Reading a minibinder interface on a chordate glutathione transferase, one variant at a time

The target is a glutathione transferase from a chordate, possibly a single domain of it, and the binder is a 63-residue minibinder. Glutathione transferases are enzymes that attach glutathione to reactive compounds.

Target sequence: MLQVYLDLMSQPCRALHILLTCTGIPHQVRTVALRKGEHRTAEFTELNPMNRVPVVVEDGFTLTESDAILKYLVTKYNVPEHWYPRQPERRARVDEYTAWHHSNTRPHAARVFILEVLLPAQTGSPVDQDRLTRALAQLEDTLDRLENMFLRRQPFLCGDDVSVADLLAVCELMQPLGGDRDVLKDRPQLRRWRSRVQAAAGDAFDRAHAVLYALRDRRRARL
Starting binder sequence: MSKKEIRKIMRALRKNPLAGLDGVEVPEDDDGFTPADLREALKDPEVYDAVMEFFMNFLSNSR

Predicted structure:
Amino acid sequence: MLQVYLDLMSQPCRALHILLTCTGIPHQVRTVALRKGEHRTAEFTELNPMNRVPVVVEDGFTLTESDAILKYLVTKYNVPEHWYPRQPERRARVDEYTAWHHSNTRPHAARVFILEVLLPAQTGSPVDQDRLTRALAQLEDTLDRLENMFLRRQPFLCGDDVSVADLLAVCELMQPLGGDRDVLKDRPQLRRWRSRVQAAAGDAFDRAHAVLYALRDRRRARL
Amino acid sequence: MSKKEIRKIMRALRKNPLAGLDGVEVPEDDDGFTPADLREALKDPEVYDAVMEFFMNFLSNSR
């Protein structure tokens, strides 16, 4: 049975969990508590020398890298093809986004969360406003490109149907919510896109984000 | 800041990467590294870049 090593605090782990849940791929979740350093134990290091999640294992085959894992699972299992299309031009659009997001959506959304939530928790000091302002400007440029390059004439990032690119993107853009920030607040086109992705994922979306919602709610209670 | 000092900071972060989240105290380690030490160290752009990269890799599989 497919073994899935993940922590839902990690953005790509949420994308993977959503895919598995909404497609019905048989699997078993092996929780890796990042806050307890379980990704750095001798046992986990043997499994993944890079000490990162997610990791999947089935029949002696171990695979890392969330982009590769999502694409592999859609290719291997009998799930709707639109998640990672076989038609070359449509597949190329998904691959284009997943190449692009490593320098854009992922770092720019994650940086906001790190600056607003993780660093203040470590330092005991308020957010560095100058650094946050610059990080938000970078994210705004990425949001412009998502609207103008990927969503120009289509309802999803890579075509008429939802794909793994949408799952990866939406989970990255949700991460700042842990600091009570909705980065799509003033972006009606991207909010409609997020609603379409959430509708396509069904109950899986909120189940995967429960840990992030709890973090947001605890932050609200402290203020 | 020297590469040795940066490695010391990174070791402390790896011990408790989510320390302070939800009010959990950040323990002083055997080297006496404290939240105040981190605040001062983050003023160095090289340290800041290393810490940001650490957290980005920690939160997501960056490949």

Everything here is computed, not measured: the structures are models, and each verdict on binding comes from how favorably a structure prediction model rates that variant's interface.

The site is mostly helical and has two characters. The target's Ile114, Leu115, Leu118 and Leu119 form an oily strip, while Arg35, Arg40, Arg52, Arg111, Arg131, Arg218 and Arg222 make the surroundings strongly positive. In the starting model, the binder's third helix lays Tyr48, Met52, Phe55, Met56, Phe58 and Leu59 over or beside the strip. Its second helix meets the target's Thr123 through Pro35, Leu38 and Arg39, and the loop after helix 1 brings Leu18, Leu21 and Asp22 to the target's arginines and Leu215. Each variant below is compared with the parent sequence, meaning the best design so far.

The first variant is phenylalanine 55 to asparagine, in helix 3. The change compromises predicted affinity for the target, so the parent sequence stays. Phe55 rests against the target's Ile114, Leu118, Leu119 and Gln122. Asn55 keeps Ile114 and Leu118 and gains a hydrogen bond to Gln122, but loses Leu119. A small polar side chain probably covers this oily strip less well than an aromatic ring.

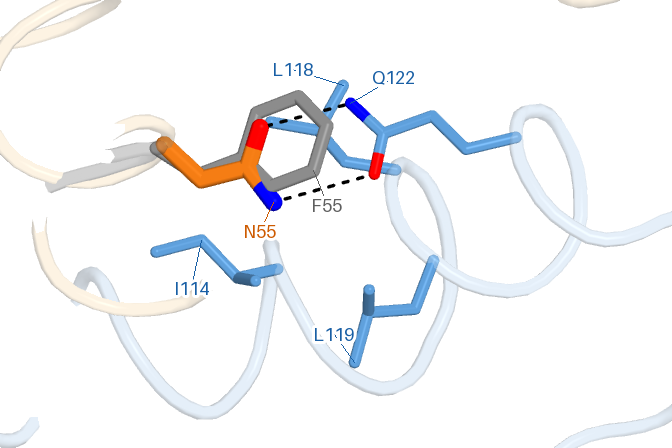
Phenylalanine 55 to asparagine, with the old side chain in gray, the new one in orange and the target's Ile114, Leu118, Leu119 and Gln122 in blue. Dashes in these pictures mark polar contacts in a single prediction; the text counts only contacts that most of the models share.

Next come leucine 13 to tyrosine, asparagine 57 to glutamate and leucine 59 to methionine together. Compared with the parent sequence, this variant produces much looser predicted binding and is dropped. Tyr13 adds a hydrogen bond to the target's Gln122, and Glu57 adds a salt bridge to the target's Arg52. Met59, however, gives up Leu59's contacts with Phe113 and Ile114, and Arg39 loses its contacts with Ser125. The lost oily contact at 59 may contribute, but the three changes can't be separated.

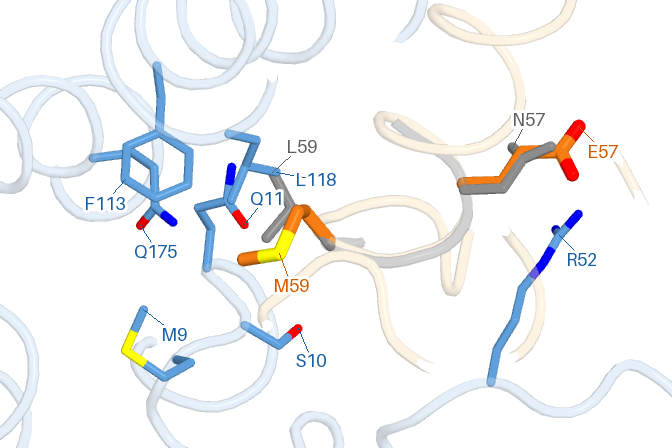
Leucine 59 to methionine and asparagine 57 to glutamate, near the target's Arg52, Phe113 and Leu118.

With arginine 39 to serine, phenylalanine 58 to methionine and leucine 59 to phenylalanine, predicted binding holds steady, and the parent sequence is kept. Ser39 still touches the target's Thr123 and bonds to Ser125, but loses Arg39's hydrogen bond to the backbone of Thr123. Met58 keeps Leu34 and lets go of His39. Phe59 trades Phe113 and Ile114 for Met9 and Leu34 while holding Leu118. Large nonpolar groups remain at 58 and 59, which may be why little changes overall.

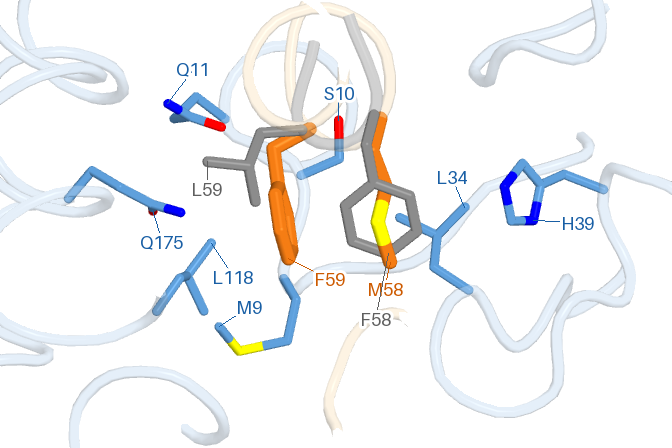
Leucine 59 to phenylalanine and phenylalanine 58 to methionine, near the target's Met9, Leu34, His39 and Leu118.

Aspartate 22 to glutamine is a single change in the loop after helix 1. Predicted affinity for the target: worsened, so Asp22 stays. Asp22 sits against the target's Arg218 and forms a salt bridge with Arg222. Gln22 still touches Arg218 and finds a hydrogen bond to Arg35, but it has no charge. Among this many arginines, losing a negative charge is the likely cost.

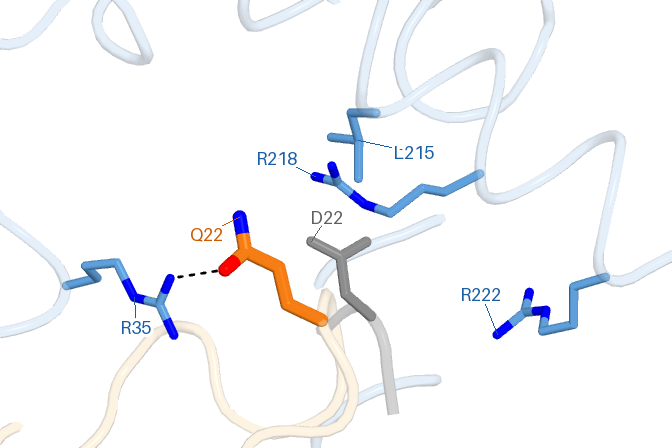
Aspartate 22 to glutamine, with the target's Arg35, Leu215, Arg218 and Arg222.

Methionine 56 to isoleucine, in helix 3: the predicted binding outlook is likely positive, and Ile56 joins the parent sequence. Met56 touches the target's Pro107, Arg111 and Ile114, whereas Ile56 keeps only Pro107. Leu13 and Met52 each lose a contact as well. The listed contacts therefore don't explain the gain, though the change was made alone and the credit is its own.

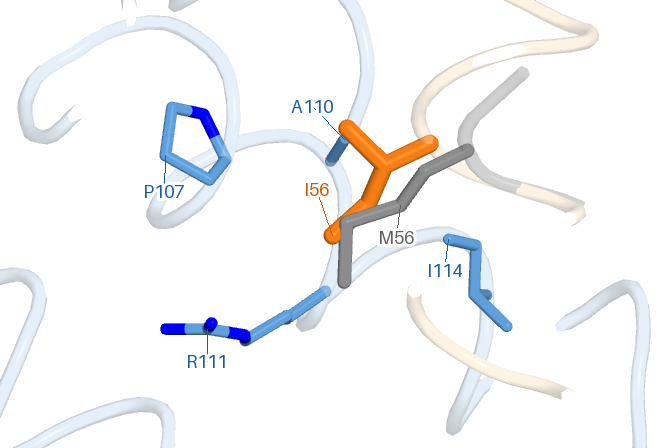
Methionine 56 to isoleucine, with the target's Pro107, Ala110, Arg111 and Ile114.

Arginine 39 to lysine, tested alone in helix 2, spares predicted affinity for the target; the parent sequence is unchanged. Arg39 lies on the target's Thr123 and bonds to its backbone. Lys39 gives up that bond but touches both Thr123 and Ser125 and bonds to Ser125. Both side chains are long, positive and able to hydrogen-bond, so the swap is plausibly an even one.

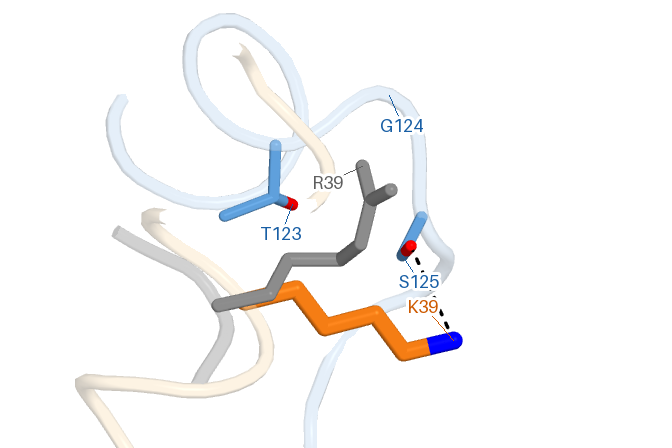
Arginine 39 to lysine, with the target's Thr123, Gly124 and Ser125.

Arginine 39 to serine, phenylalanine 58 to alanine and arginine 63 to tryptophan, when compared with the parent sequence, produce looser predicted binding, and none is kept. Ser39 behaves as it did before, touching the target's Thr123 and bonding to Ser125. Ala58 only grazes Leu34, where Phe58 covers both Leu34 and His39. Trp63 makes only slight contact with Arg52 and His102. The loss of bulk at 58 is a reasonable suspect, though this variant doesn't isolate it.

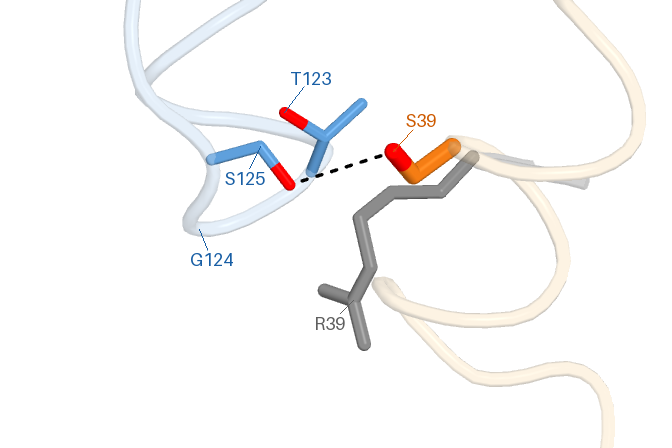
Arginine 39 to serine, with the target's Thr123, Gly124 and Ser125.

With valine 24 to glutamate, tyrosine 48 to phenylalanine and asparagine 61 to glycine, predicted binding improves, and all three changes are carried forward. Val24 only skims the target's Arg35, and Glu24 has no lasting contact. Phe48 keeps Tyr48's place against Leu115 and Arg131. Gly61 gives up most of Asn61's contacts around Arg52, Val53, Pro54, Glu65 and Ser66, including a hydrogen bond to Ser66. Contacts are mostly lost here, so they don't account for the gain, and no single change can claim it.

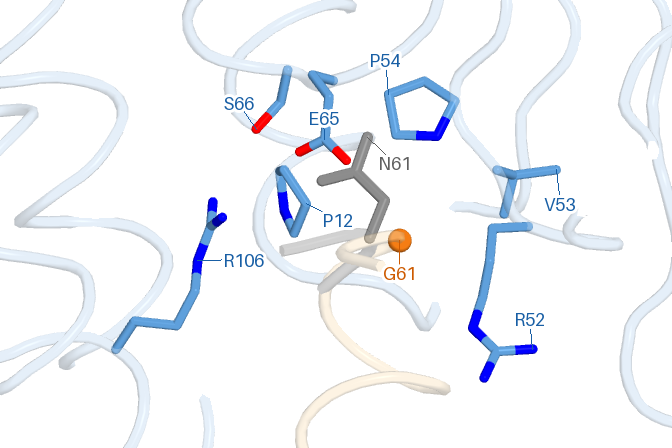
Asparagine 61 to glycine, near the target's Arg52, Val53, Pro54, Glu65 and Ser66.

The next variant combines leucine 13 to isoleucine, lysine 15 to arginine and arginine 39 to lysine. Predicted affinity for the target: maintained, with the parent sequence left as it is. Ile13 loses Leu13's faint touch on the target's Gln122. Arg15 gains a hydrogen bond from its backbone to Arg40. Lys39 keeps Thr123 and Ser125 but again drops the bond to the backbone of Thr123. These are small, conservative swaps at the rim of the contact, which probably explains the flat result.

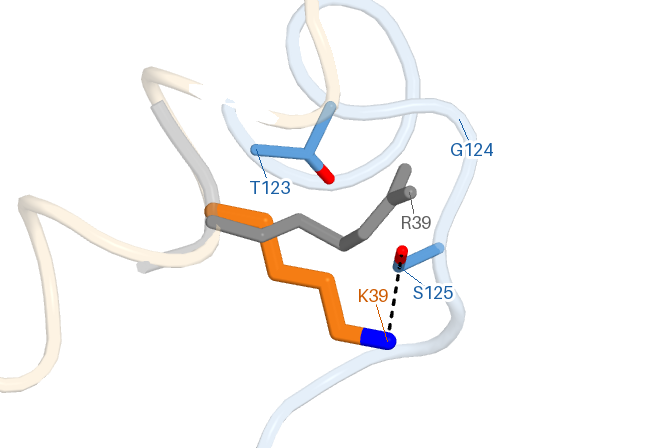
Arginine 39 to lysine, with the target's Thr123, Gly124 and Ser125.

Phenylalanine 58 to valine, a single change: the predicted binding outlook is likely negative, and Phe58 stays. Val58 still meets the target's Leu34 but no longer reaches His39. Next to it, Asn57 loses its backbone hydrogen bond to Arg52. Valine is nonpolar too, so the likely shortfall is size rather than polarity.

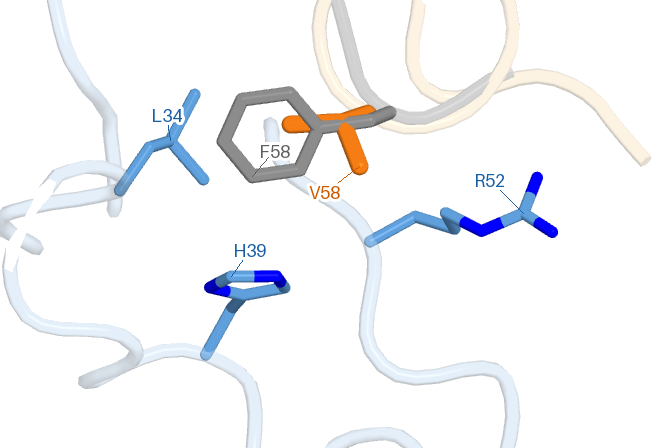
Phenylalanine 58 to valine, with the target's Leu34, His39 and Arg52.

The trio of asparagine 16 to arginine, alanine 50 to glutamine and asparagine 57 to glutamate boosts predicted affinity for the target, and all three enter the parent sequence. Arg16 keeps the backbone hydrogen bond to the target's Gln122 that Asn16 made. Residue 50 has no lasting target contact before or after. Glu57 keeps the backbone bond to Arg52 and adds a salt bridge to it. That pairing of opposite charges is the clearest new contact and may help, but the same change also appeared in the much weaker trio with Tyr13 and Met59, so its own share is unsettled.

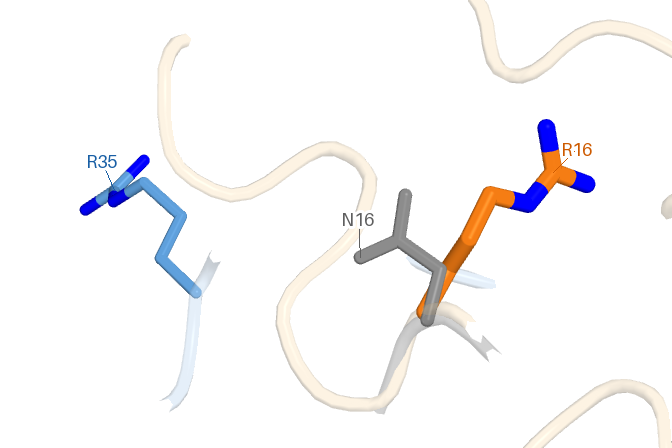
Asparagine 16 to arginine, shown with the target's Arg35.

Arginine 39 to proline in the binder, when compared with the parent sequence, produces much looser predicted binding, and it is rejected. Pro39 still touches the target's Thr123 but loses Ser125 and the hydrogen bond to the backbone of Thr123. Contacts at Arg14 and Leu38 fall away too. Since lysine is tolerated here without that backbone bond, the larger problem is probably proline itself, which fits poorly inside a helix.

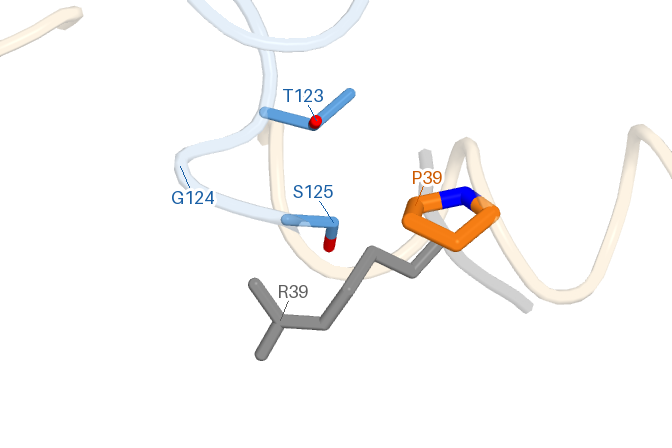
Arginine 39 to proline, with the target's Thr123, Gly124 and Ser125.

With leucine 18 to glycine, proline 35 to arginine and glycine 61 to asparagine, predicted binding weakens, and the parent sequence stands. Leu18 lies against the target's Leu34, Arg35 and Leu118; Gly18 has only a backbone-to-backbone hydrogen bond with Arg35. Arg35 of the binder keeps Thr123 and adds bonds to the backbone of the target's Ala121 and Gln122. Asn61 regains contact with the target's Arg52. The missing side chain at 18 is a likely cost, though the other two changes may share in it.

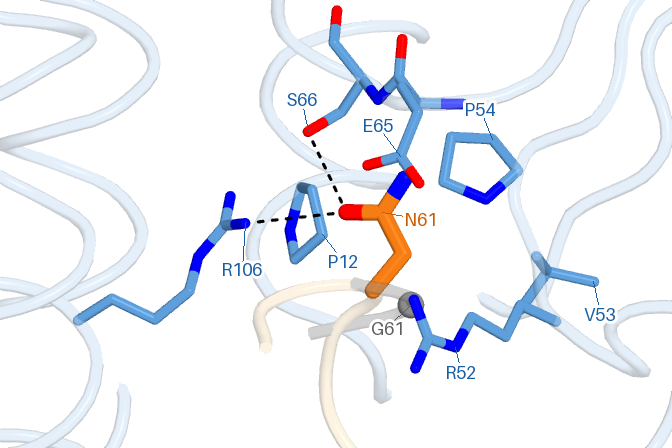
Glycine 61 to asparagine, near the target's Arg52, Val53, Pro54, Glu65 and Ser66.

Arginine 14 to tyrosine, leucine 21 to tyrosine and phenylalanine 48 to tyrosine are tried together. Predicted affinity for the target: worsened, so none is kept. Tyr14 gains contacts with the target's His39 and Asn51, including a hydrogen bond to each, and Tyr21 adds Met9 and Arg35 to Leu215. Tyr48 keeps Leu115 and Arg131. Meanwhile, backbone hydrogen bonds from Arg16, Pro17, Leu21 and Asp22 to the target disappear. The bulkier side chains may disturb the loop that makes those bonds, but which one matters is unknown.

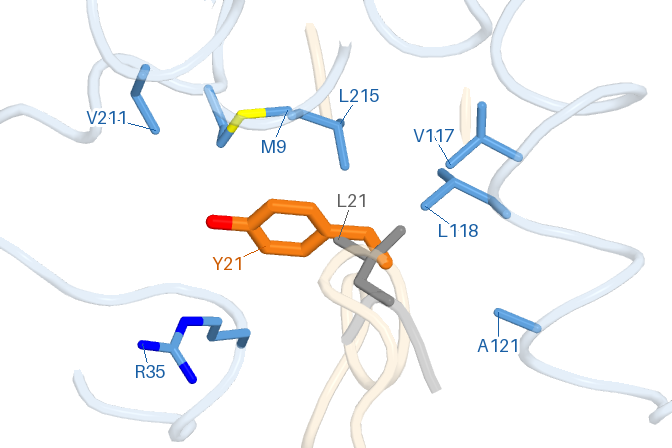
Leucine 21 to tyrosine, near the target's Met9, Arg35, Leu118 and Leu215.

Leucine 18 to glutamine, leucine 42 to aspartate and phenylalanine 48 to methionine: the predicted binding outlook is likely strongly negative, and the parent sequence is retained. Gln18 keeps the target's Arg35 but loses Leu34 and Leu118. Asp42 forms a salt bridge with Arg131, yet it loses Leu119 and sits near the like-charged Asp128. Met48 swaps Leu115 for Leu119. Putting polar groups where two leucines met the target's own leucines is a plausible cause, though the effects can't be divided.

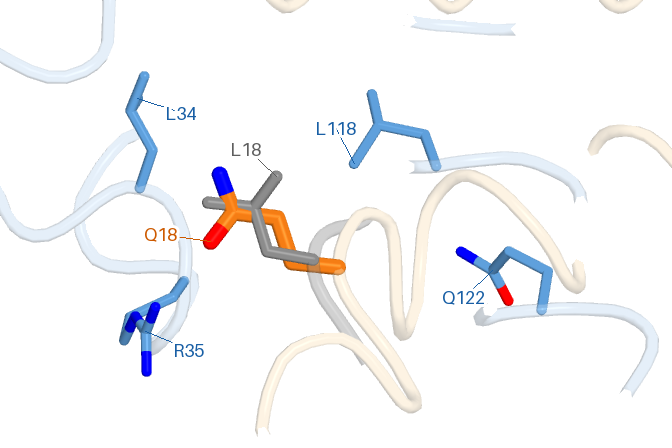
Leucine 18 to glutamine, with the target's Leu34, Arg35, Leu118 and Gln122.

Valine 26 to alanine, isoleucine 56 to valine and glutamate 57 to aspartate together compromise predicted affinity for the target, and the parent sequence remains. Ala26 loses a light touch on the target's Ala121 and Gln122. Val56 keeps Pro107 but not Arg111. Asp57 keeps the backbone bond to Arg52 but loses the salt bridge. All three side chains are shorter than those they replace, so lost reach is the likely theme, with no way to rank them.

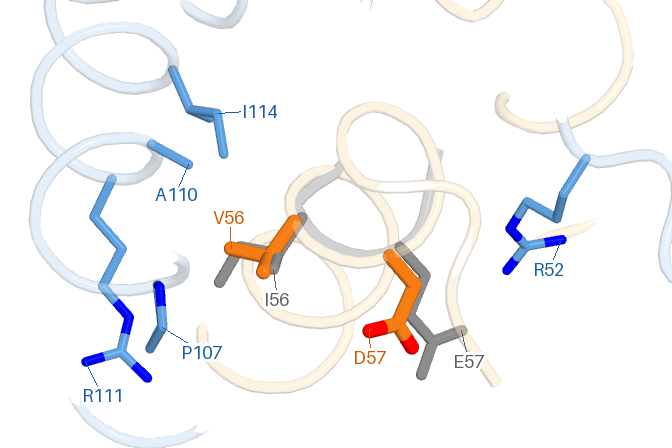
Isoleucine 56 to valine and glutamate 57 to aspartate, with the target's Arg52, Pro107, Arg111 and Ile114.

The best design overall is therefore the one that gained Arg16, Gln50 and Glu57, on top of Ile56, Glu24, Phe48 and Gly61. Its predicted binding is far better than the starting design's, and its modelled interface is confident.

Final binder sequence: MSKKEIRKIMRALRKRPLAGLDGEEVPEDDDGFTPADLREALKDPEVFDQVMEFFIEFLSGSR

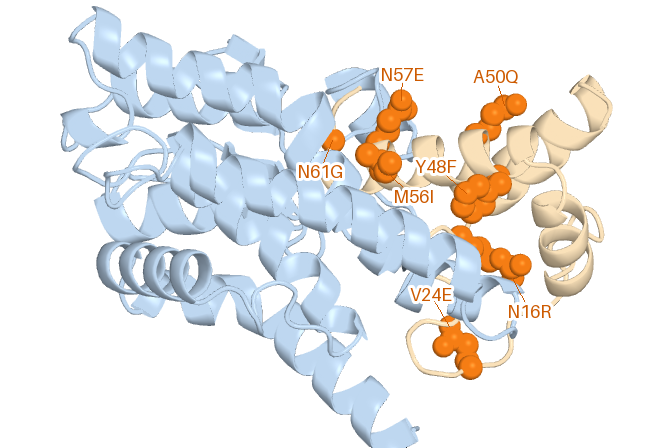
The whole final complex, with the target in pale blue, the binder in pale orange and the side chains that differ from the start as orange spheres.

What does this target want from a binder? The predictions favor a third helix with large nonpolar side chains facing the target's oily strip. Phe55 is worth keeping, since asparagine weakens predicted binding on its own. Position 58 wants bulk: valine alone is worse, alanine is worse in company, and methionine passes within a neutral trio. Isoleucine at 56 beats methionine in a clean comparison, while valine there is only suspect. At 48, phenylalanine appears in the improved trio, and both tyrosine and methionine appear in weaker ones, but it was never tested alone.

Around the arginines, the predictions favor negative charge that can reach them. Asp22 has the firmest support, from a single change. Glu57 is promising but unproven, because it appears in both a better and a much worse trio. In the loop and helix 2, Leu18 and Leu42 look best left nonpolar, again on grouped evidence. Position 39 accepts lysine as readily as arginine, serine is unresolved, and proline should be avoided. More broadly, a new hydrogen bond or salt bridge doesn't reliably make up for lost nonpolar cover, and a longer contact list doesn't guarantee a better prediction.